Mutating a nanobody against a head decoration protein

The target was a head decoration protein from Bacillales: MNLNTRKDTVVSGKEILRDSVGLKTVTVTLDYTAFTAGIIPAGTSLIFDTTTKKTRPFDKTKDAASNEQVSLLFRDIRIDTNDVQAVGLVGGYVKESKCPAILPEFKAKAKMLDIR

The starting nanobody, numbered sequentially along its chain, was: EVQLVESGGGLVQPGGSLRLSCAASGFTFSLYLMSWVRQAPGKGLEWIGRIDRAGEADYNPSLKSLVTISRDNSKNTLYLQMNSLRAEDTATYYCAREGPYGVFDPEEALGNIDYWGQGTTVTVSS

The predicted pose of the binder on its target:
């Protein structure tokens, strides 16, 4: 059985890690309506949205005071017209230079990520 | 060829209301986050807000009480409703298309934009 699985290879996820030690991940459901269609790059800053019960881009204007789960997208993911299950990195050692811009407000919330 | 064409600008009295439209063509409108930006005479660009593919909008906090963004994907049209207009709202208003990713921060939101309309001018004056 191999429906919609992407756990066979983790090569793209390693590009944003400095080290595999302390790696902690969660499964997230990306809300396709919150993204322009296309490739969402590994390292994109994400947050759980309590209204939709899905995960979307972190937004400084809404999320600075939120206590909801933040994560970094672990691998490049194509989004088109459907929600996608993806892996969110919540703990570990991150190569900031390999990620899209990460706001200080996100870093302040991502307590288990060492982003340098 | 991507085109964003704004309309509905003009002269309006203080306290009045105005609805701007943006007709989109040359791309699949429903796949894109869209935004509005304005520029007052002699001032820098100010991001107003964005709307997602489901019609949910997020706003610059300084403008949230004055504006409502909506979209009609069946008509490939983006809208900006403005109410209780003041002289300081005099500006050129631009329709904008957001690319696949960007930074969701009002101060950096202009960097998310990959295509700009030509703008429509709103003058708020007695």
């Amino acid at each position: 059985m191999n429906l919609n699985t992407r756990k066979d290879t983790v090569v793209s996820g390693k590009e944003i890690l400095r080290d595999s030690v302390g790696l902690k991940t969660v499964t997230v459901t990306l809300d396709y309506t919150a993204f322009t269609a296309g490739i969402i790059p590994a390292g994109t800053s994400l947050i759980f949205d309590t209204t939709t019960k899905k995960t979307r881009p972190f937004d400084k204007t809404k999320d600075a005071a939120s206590n909801e789960q933040v994560s970094l997208l672990f691998r490049d993911i194509r989004i088109d017209t459907n929600d996608v299950q993806a892996v969110g990195l919540v703990g570990g050692y991150v190569k900031e230079s390999k990620c899209p811009a990460i706001l200080p407000e996100f870093k302040a919330k991502a307590k288990m990520l060492d982003i340098r | 060829e991507v085109q964003l064409v704004e309309s509905g600008g003009g002269l309006v009295q203080p306290g009045g209301s105005l609805r701007l439209s943006c007709a989109a063509s040359g791309f699949t409108f429903s796949l894109y986050l869209m935004s509005w930006v304005r520029q007052a005479p002699g001032k820098g660009l100010e991001w107003i807000g964005r709307i997602d593919r489901a019609g949910e909008a997020d706003y610059n906090p300084s403008l949230k009480s004055l504006v409502t963004i909506s979209r009609d994907n069946s008509k490939n049209t983006l809208y900006l409703q403005m109410n209780s207009l003041r002289a300081e709202d005099t500006a050129t208003y631009y329709c904008a298309r957001e690319g696949p990713y960007g930074v969701f921060d009002p101060e950096e939101a202009l960097g998310n934009i990959d295509y700009w309309g030509q703008g429509t001018t709103v003058t708020v004056s007695s």

All structures and binding outcomes described here were computed, and none was tested by experiment.

With the starting design as the parent, D52N in CDR2 raised the predicted affinity for the target. Aspartate and asparagine both rested against target T33, so the contacts did not explain the gain. The mutation removed a negative charge while keeping the side chain's size, which may have made it easier to bury. N52 was carried forward.

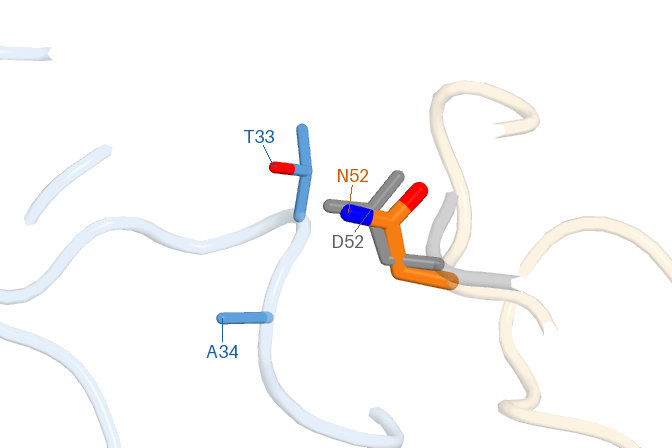
D52N beside target T33 and A34, with the old side chain in gray, the new one in orange and target residues in blue. The close-ups each come from a single predicted structure, whose polar contacts are dashed; the text goes by what most predictions agree on, which may be fewer bonds.

Under G111E, in CDR3, predicted binding was preserved. Neither glycine nor glutamate made a lasting contact with the target, which probably explains why the added bulk and charge mattered little. The parent kept G111.

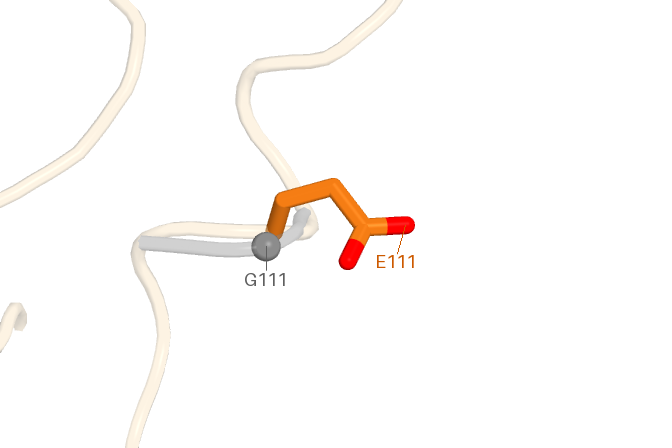
G111E, with no target residue near enough to be drawn.

In the L31R/D58Y variant, modelled recognition of the target was better. In CDR1, R31 kept the leucine's packing and backbone hydrogen bond with target A37, and also reached target D80 to form a salt bridge. In CDR2, D58 had paired with target K62 but lay close to the like charge of target D59. Tyrosine removed that repulsion and still leaned on K62, which now formed a salt bridge with binder E56. Binder P61 lost contact with target T61. Both mutations plausibly improved the match of charges, but neither was tested alone. Both entered the parent.

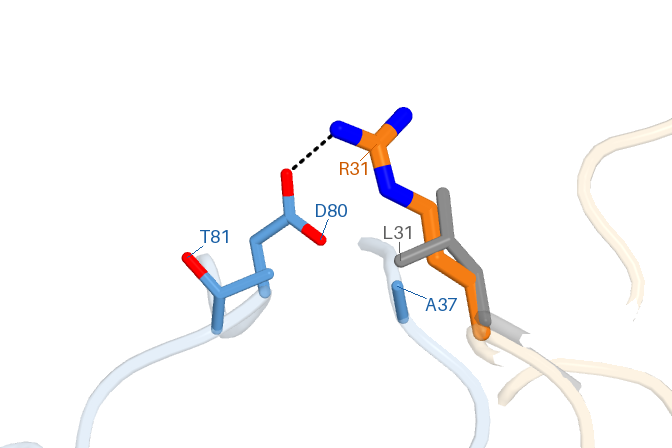
L31R with target A37, D80 and T81.

The Y32T mutant, altered in CDR1, was expected to bind far less avidly than the parent. Threonine touched target T36, as tyrosine had, but T36 lost its packing against binder L33 and its hydrogen bond with the backbone of binder G99. The tyrosine ring may have helped hold these neighbours in position. Y32 was retained.

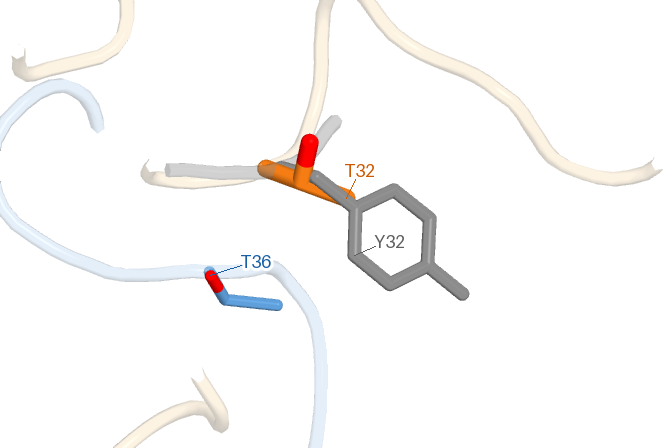
Y32T beside target T36.

Relative to the same parent, Y32L sharply lowered predicted affinity. Leucine also maintained contact with target T36, while binder E56 came near the like charge of target D49. Since neither a small polar side chain nor a larger aliphatic one could replace tyrosine, its aromatic shape or its hydroxyl probably mattered more than simply touching T36. The parent was unchanged.

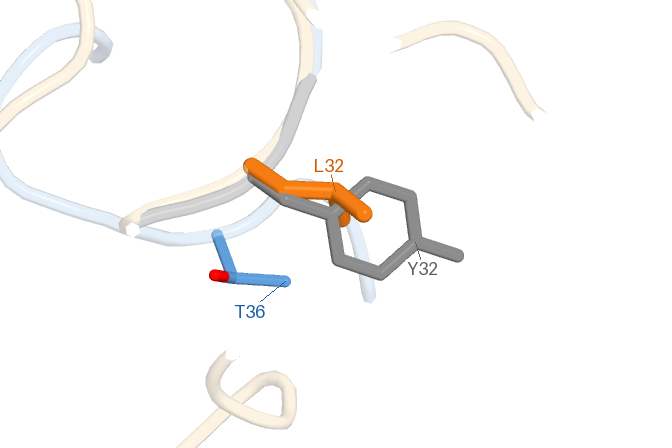
Y32L beside target T36.

Under G99L/F104E, both in CDR3, computed binding was severely impaired. The G99 backbone had hydrogen-bonded to target T36, which leucine only grazed. F104 had lain against target P57 and D59 and made a backbone hydrogen bond with target K60, whereas glutamate merely brushed target K60 and L103. Leucine may have restricted the loop, and a carboxylate would be a poor neighbour for D59, but the two effects could not be separated. Neither mutation was kept.

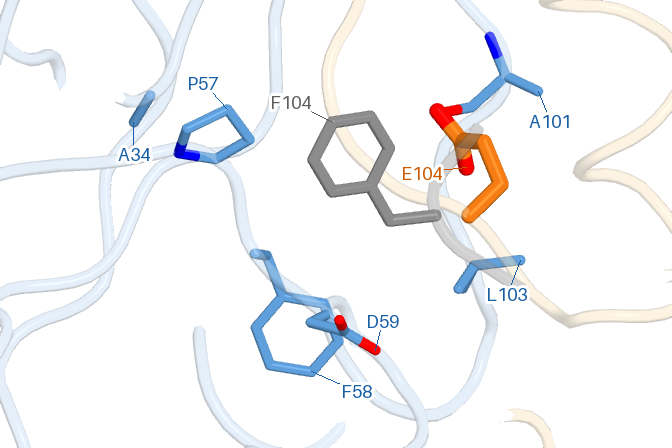
F104E with target residues including P57, F58, D59 and L103.

In the G102F variant, predicted recognition was better. Glycine at this CDR3 position had no stable contact, whereas phenylalanine nestled among target F35, T36, I40, T44 and P57. Binder P61 also regained contact with target T61. Burying a ring in this largely hydrophobic patch apparently outweighed the loss of the G99 hydrogen bond and of binder P100's contacts with target T36 and G38. This variant became the parent.

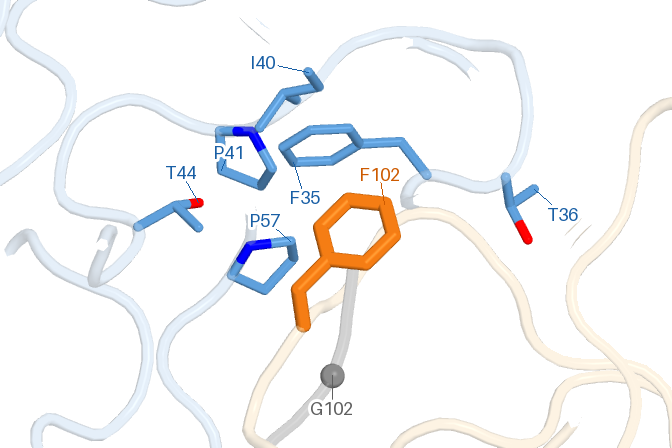
G102F among target F35, T36, I40, P41, T44 and P57.

The L33H mutant was predicted to bind much less avidly than the parent. In CDR1, L33 had fitted against target A34, F35 and T36, with its backbone hydrogen-bonded to T36. The mutant could not be placed reliably on the target, so its contacts were unknown. A rigid, polar imidazole may have been ill suited to a site filled by leucine. L33 stayed.

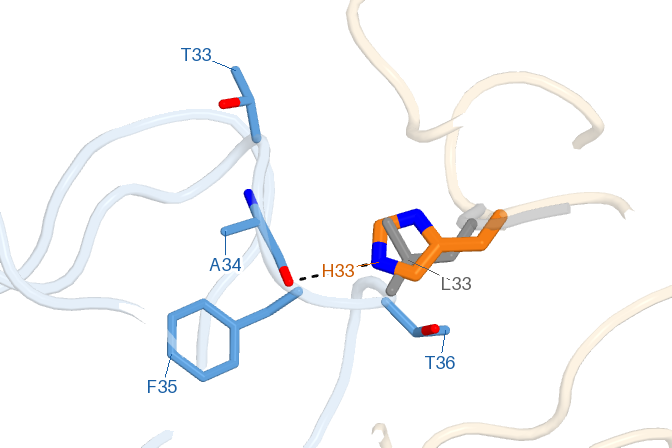
L33H with target T33, A34, F35 and T36.

With the parent as the baseline, R53K in CDR2 left predicted affinity about level. Lysine reproduced arginine's hydrogen bonds to the backbone of target Y32, F35 and D80, its packing against target Y32 and T33, and its main-chain bond with T33. The salt bridge from this position to D80 disappeared, as did binder R31's packing against target A37. Donating hydrogen bonds thus seemed more important here than pairing charges. The parent kept R53.

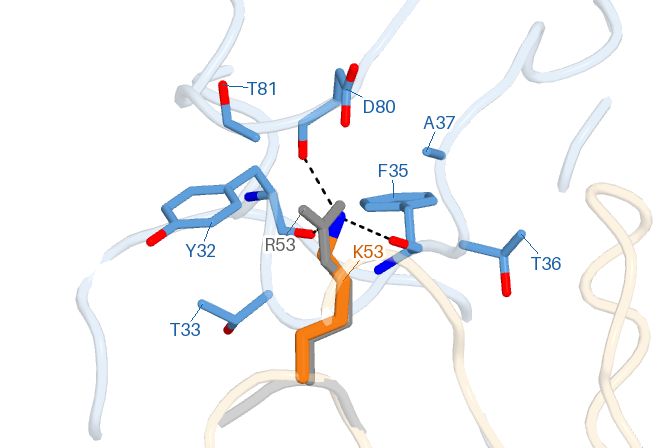
R53K with target residues including Y32, T33, F35 and D80.

Under R53H/Y58K, modelled binding was greatly impaired, and no dependable arrangement of the complex emerged. Histidine, shorter than arginine and mostly neutral, may have failed to reach the target backbone groups that both arginine and lysine engaged. Replacing Y58 with lysine would also put a positive charge near target K62. Either could have caused the loss, and both were discarded.

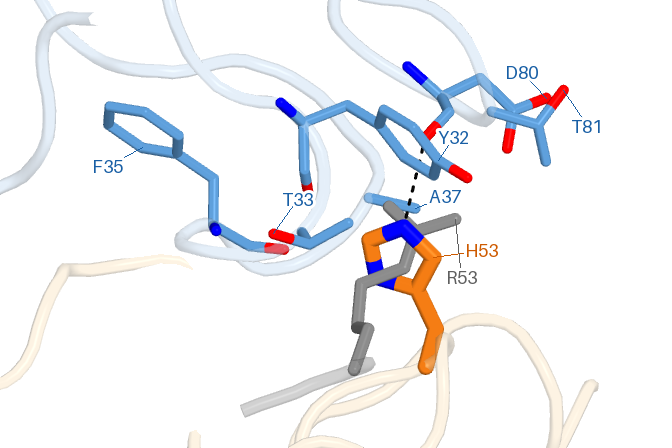
R53H with target residues including Y32, T33, F35 and D80.

In the D105P variant, computed recognition was far poorer. In CDR3, D105 had formed a salt bridge with target K60 and lain against both K60 and target L103. Proline held none of these contacts. Binder Y101 also lost its packing with target P100 and its hydrogen bond to the backbone of target A101, and binder L33 no longer packed against target T36. Besides removing the charge, proline may have distorted the loop. D105 was retained.

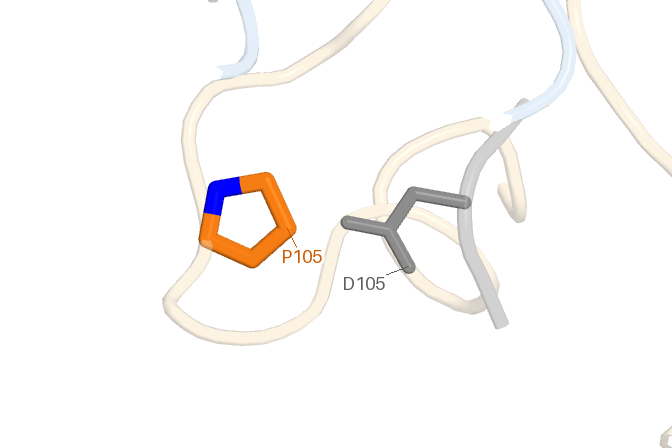
D105P, with the old binder laid onto the new pose and no target residue near enough to be drawn.

The Y58V mutant was expected to bind about as well as the parent. Valine still met target K62 and also touched target T61, while binder P106 lost its contact with T61. An aromatic ring therefore appeared unnecessary at position 58, where two quite different uncharged residues served. Y58 remained in the parent.

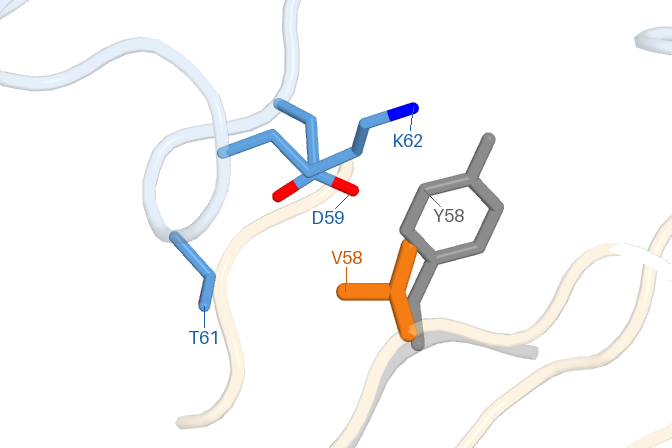
Y58V with target D59, T61 and K62.

Compared with the parent, F102Y kept predicted affinity near baseline. The ring still lay against target F35, I40, T44 and P57, added target P41, and exchanged packing against target T36 for a hydrogen bond to its backbone. These gains may have been offset elsewhere, as binder L33 lost its packing with T36 and binder Y101 lost its contacts with target P100 and A101. F102 was kept.

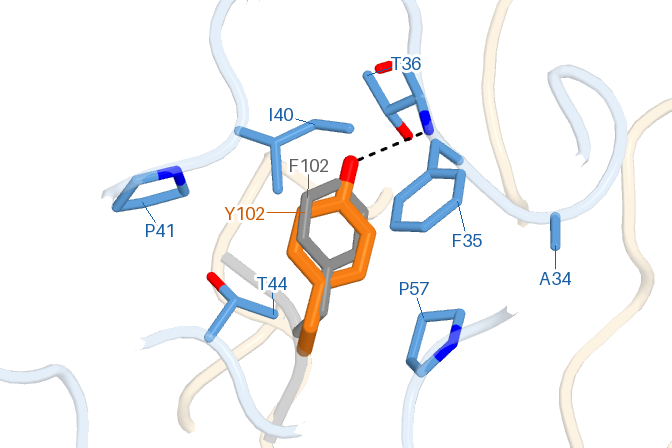
F102Y among target residues including F35, T36, I40, P41, T44 and P57.

Under N52D/F102Y, predicted binding was preserved. D52 rested on target T33 as asparagine had, and Y102 made the same contacts as in the single mutant. Binder E56 lost its salt bridge with target K62, and binder L33 and Y101 lost packing against target T36 and P100, respectively. Restoring aspartate carried no clear cost, suggesting that the earlier advantage of asparagine depended on the surrounding sequence. Neither mutation was adopted.

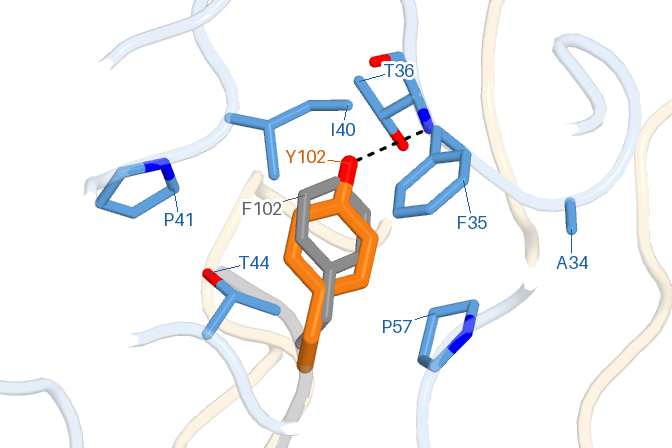
F102Y in the double mutant, with target residues including F35, T36, I40 and P57.

In the F104L variant, modelled recognition was much poorer. Leucine kept the contacts with target P57 and D59 and the backbone bond with target K60, and even touched target F58, so its own contacts did not explain the loss. Elsewhere, binder L33 and F102 stopped packing against target T36, and binder Y101 lost its hydrogen bond to target A101. The larger, flat ring may have braced the surrounding interface. F104 stayed.

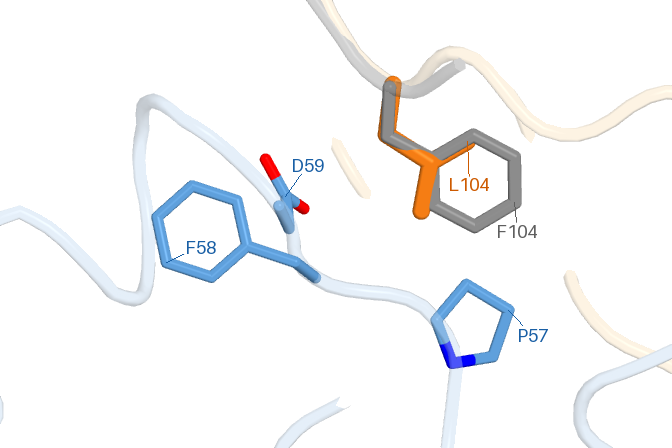
F104L with target P57, F58 and D59.

The best design, L31R/D52N/D58Y/G102F, had a confidently modelled interface and was predicted to bind far better than the starting nanobody: EVQLVESGGGLVQPGGSLRLSCAASGFTFSRYLMSWVRQAPGKGLEWIGRINRAGEAYYNPSLKSLVTISRDNSKNTLYLQMNSLRAEDTATYYCAREGPYFVFDPEEALGNIDYWGQGTTVTVSS

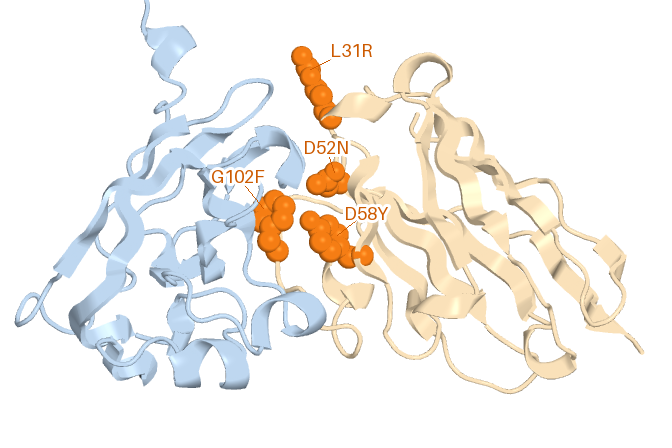
The final complex, with the target in pale blue, the binder in pale orange and side chains that differ from the start as orange spheres.

Overall, the predictions favored a binder with an aromatic CDR3: phenylalanine or tyrosine at 102 to cover target F35, I40, T44 and P57, and phenylalanine at 104 against target P57 and D59, followed by aspartate at 105 to pair with target K60. Around target T36 they favored tyrosine at binder position 32 and leucine at 33. Position 53 accepted either arginine or lysine as a long, positive hydrogen-bond donor to the target backbone. Arginine at 31, facing target D80, and an uncharged residue at 58, near target D59 and K62, were favored in combination, while the preference for asparagine at 52 was less consistent. The changes to avoid, by these predictions, were nonaromatic residues at 32 or 104, histidine at 33, proline at 105, and the pairs G99L/F104E and R53H/Y58K.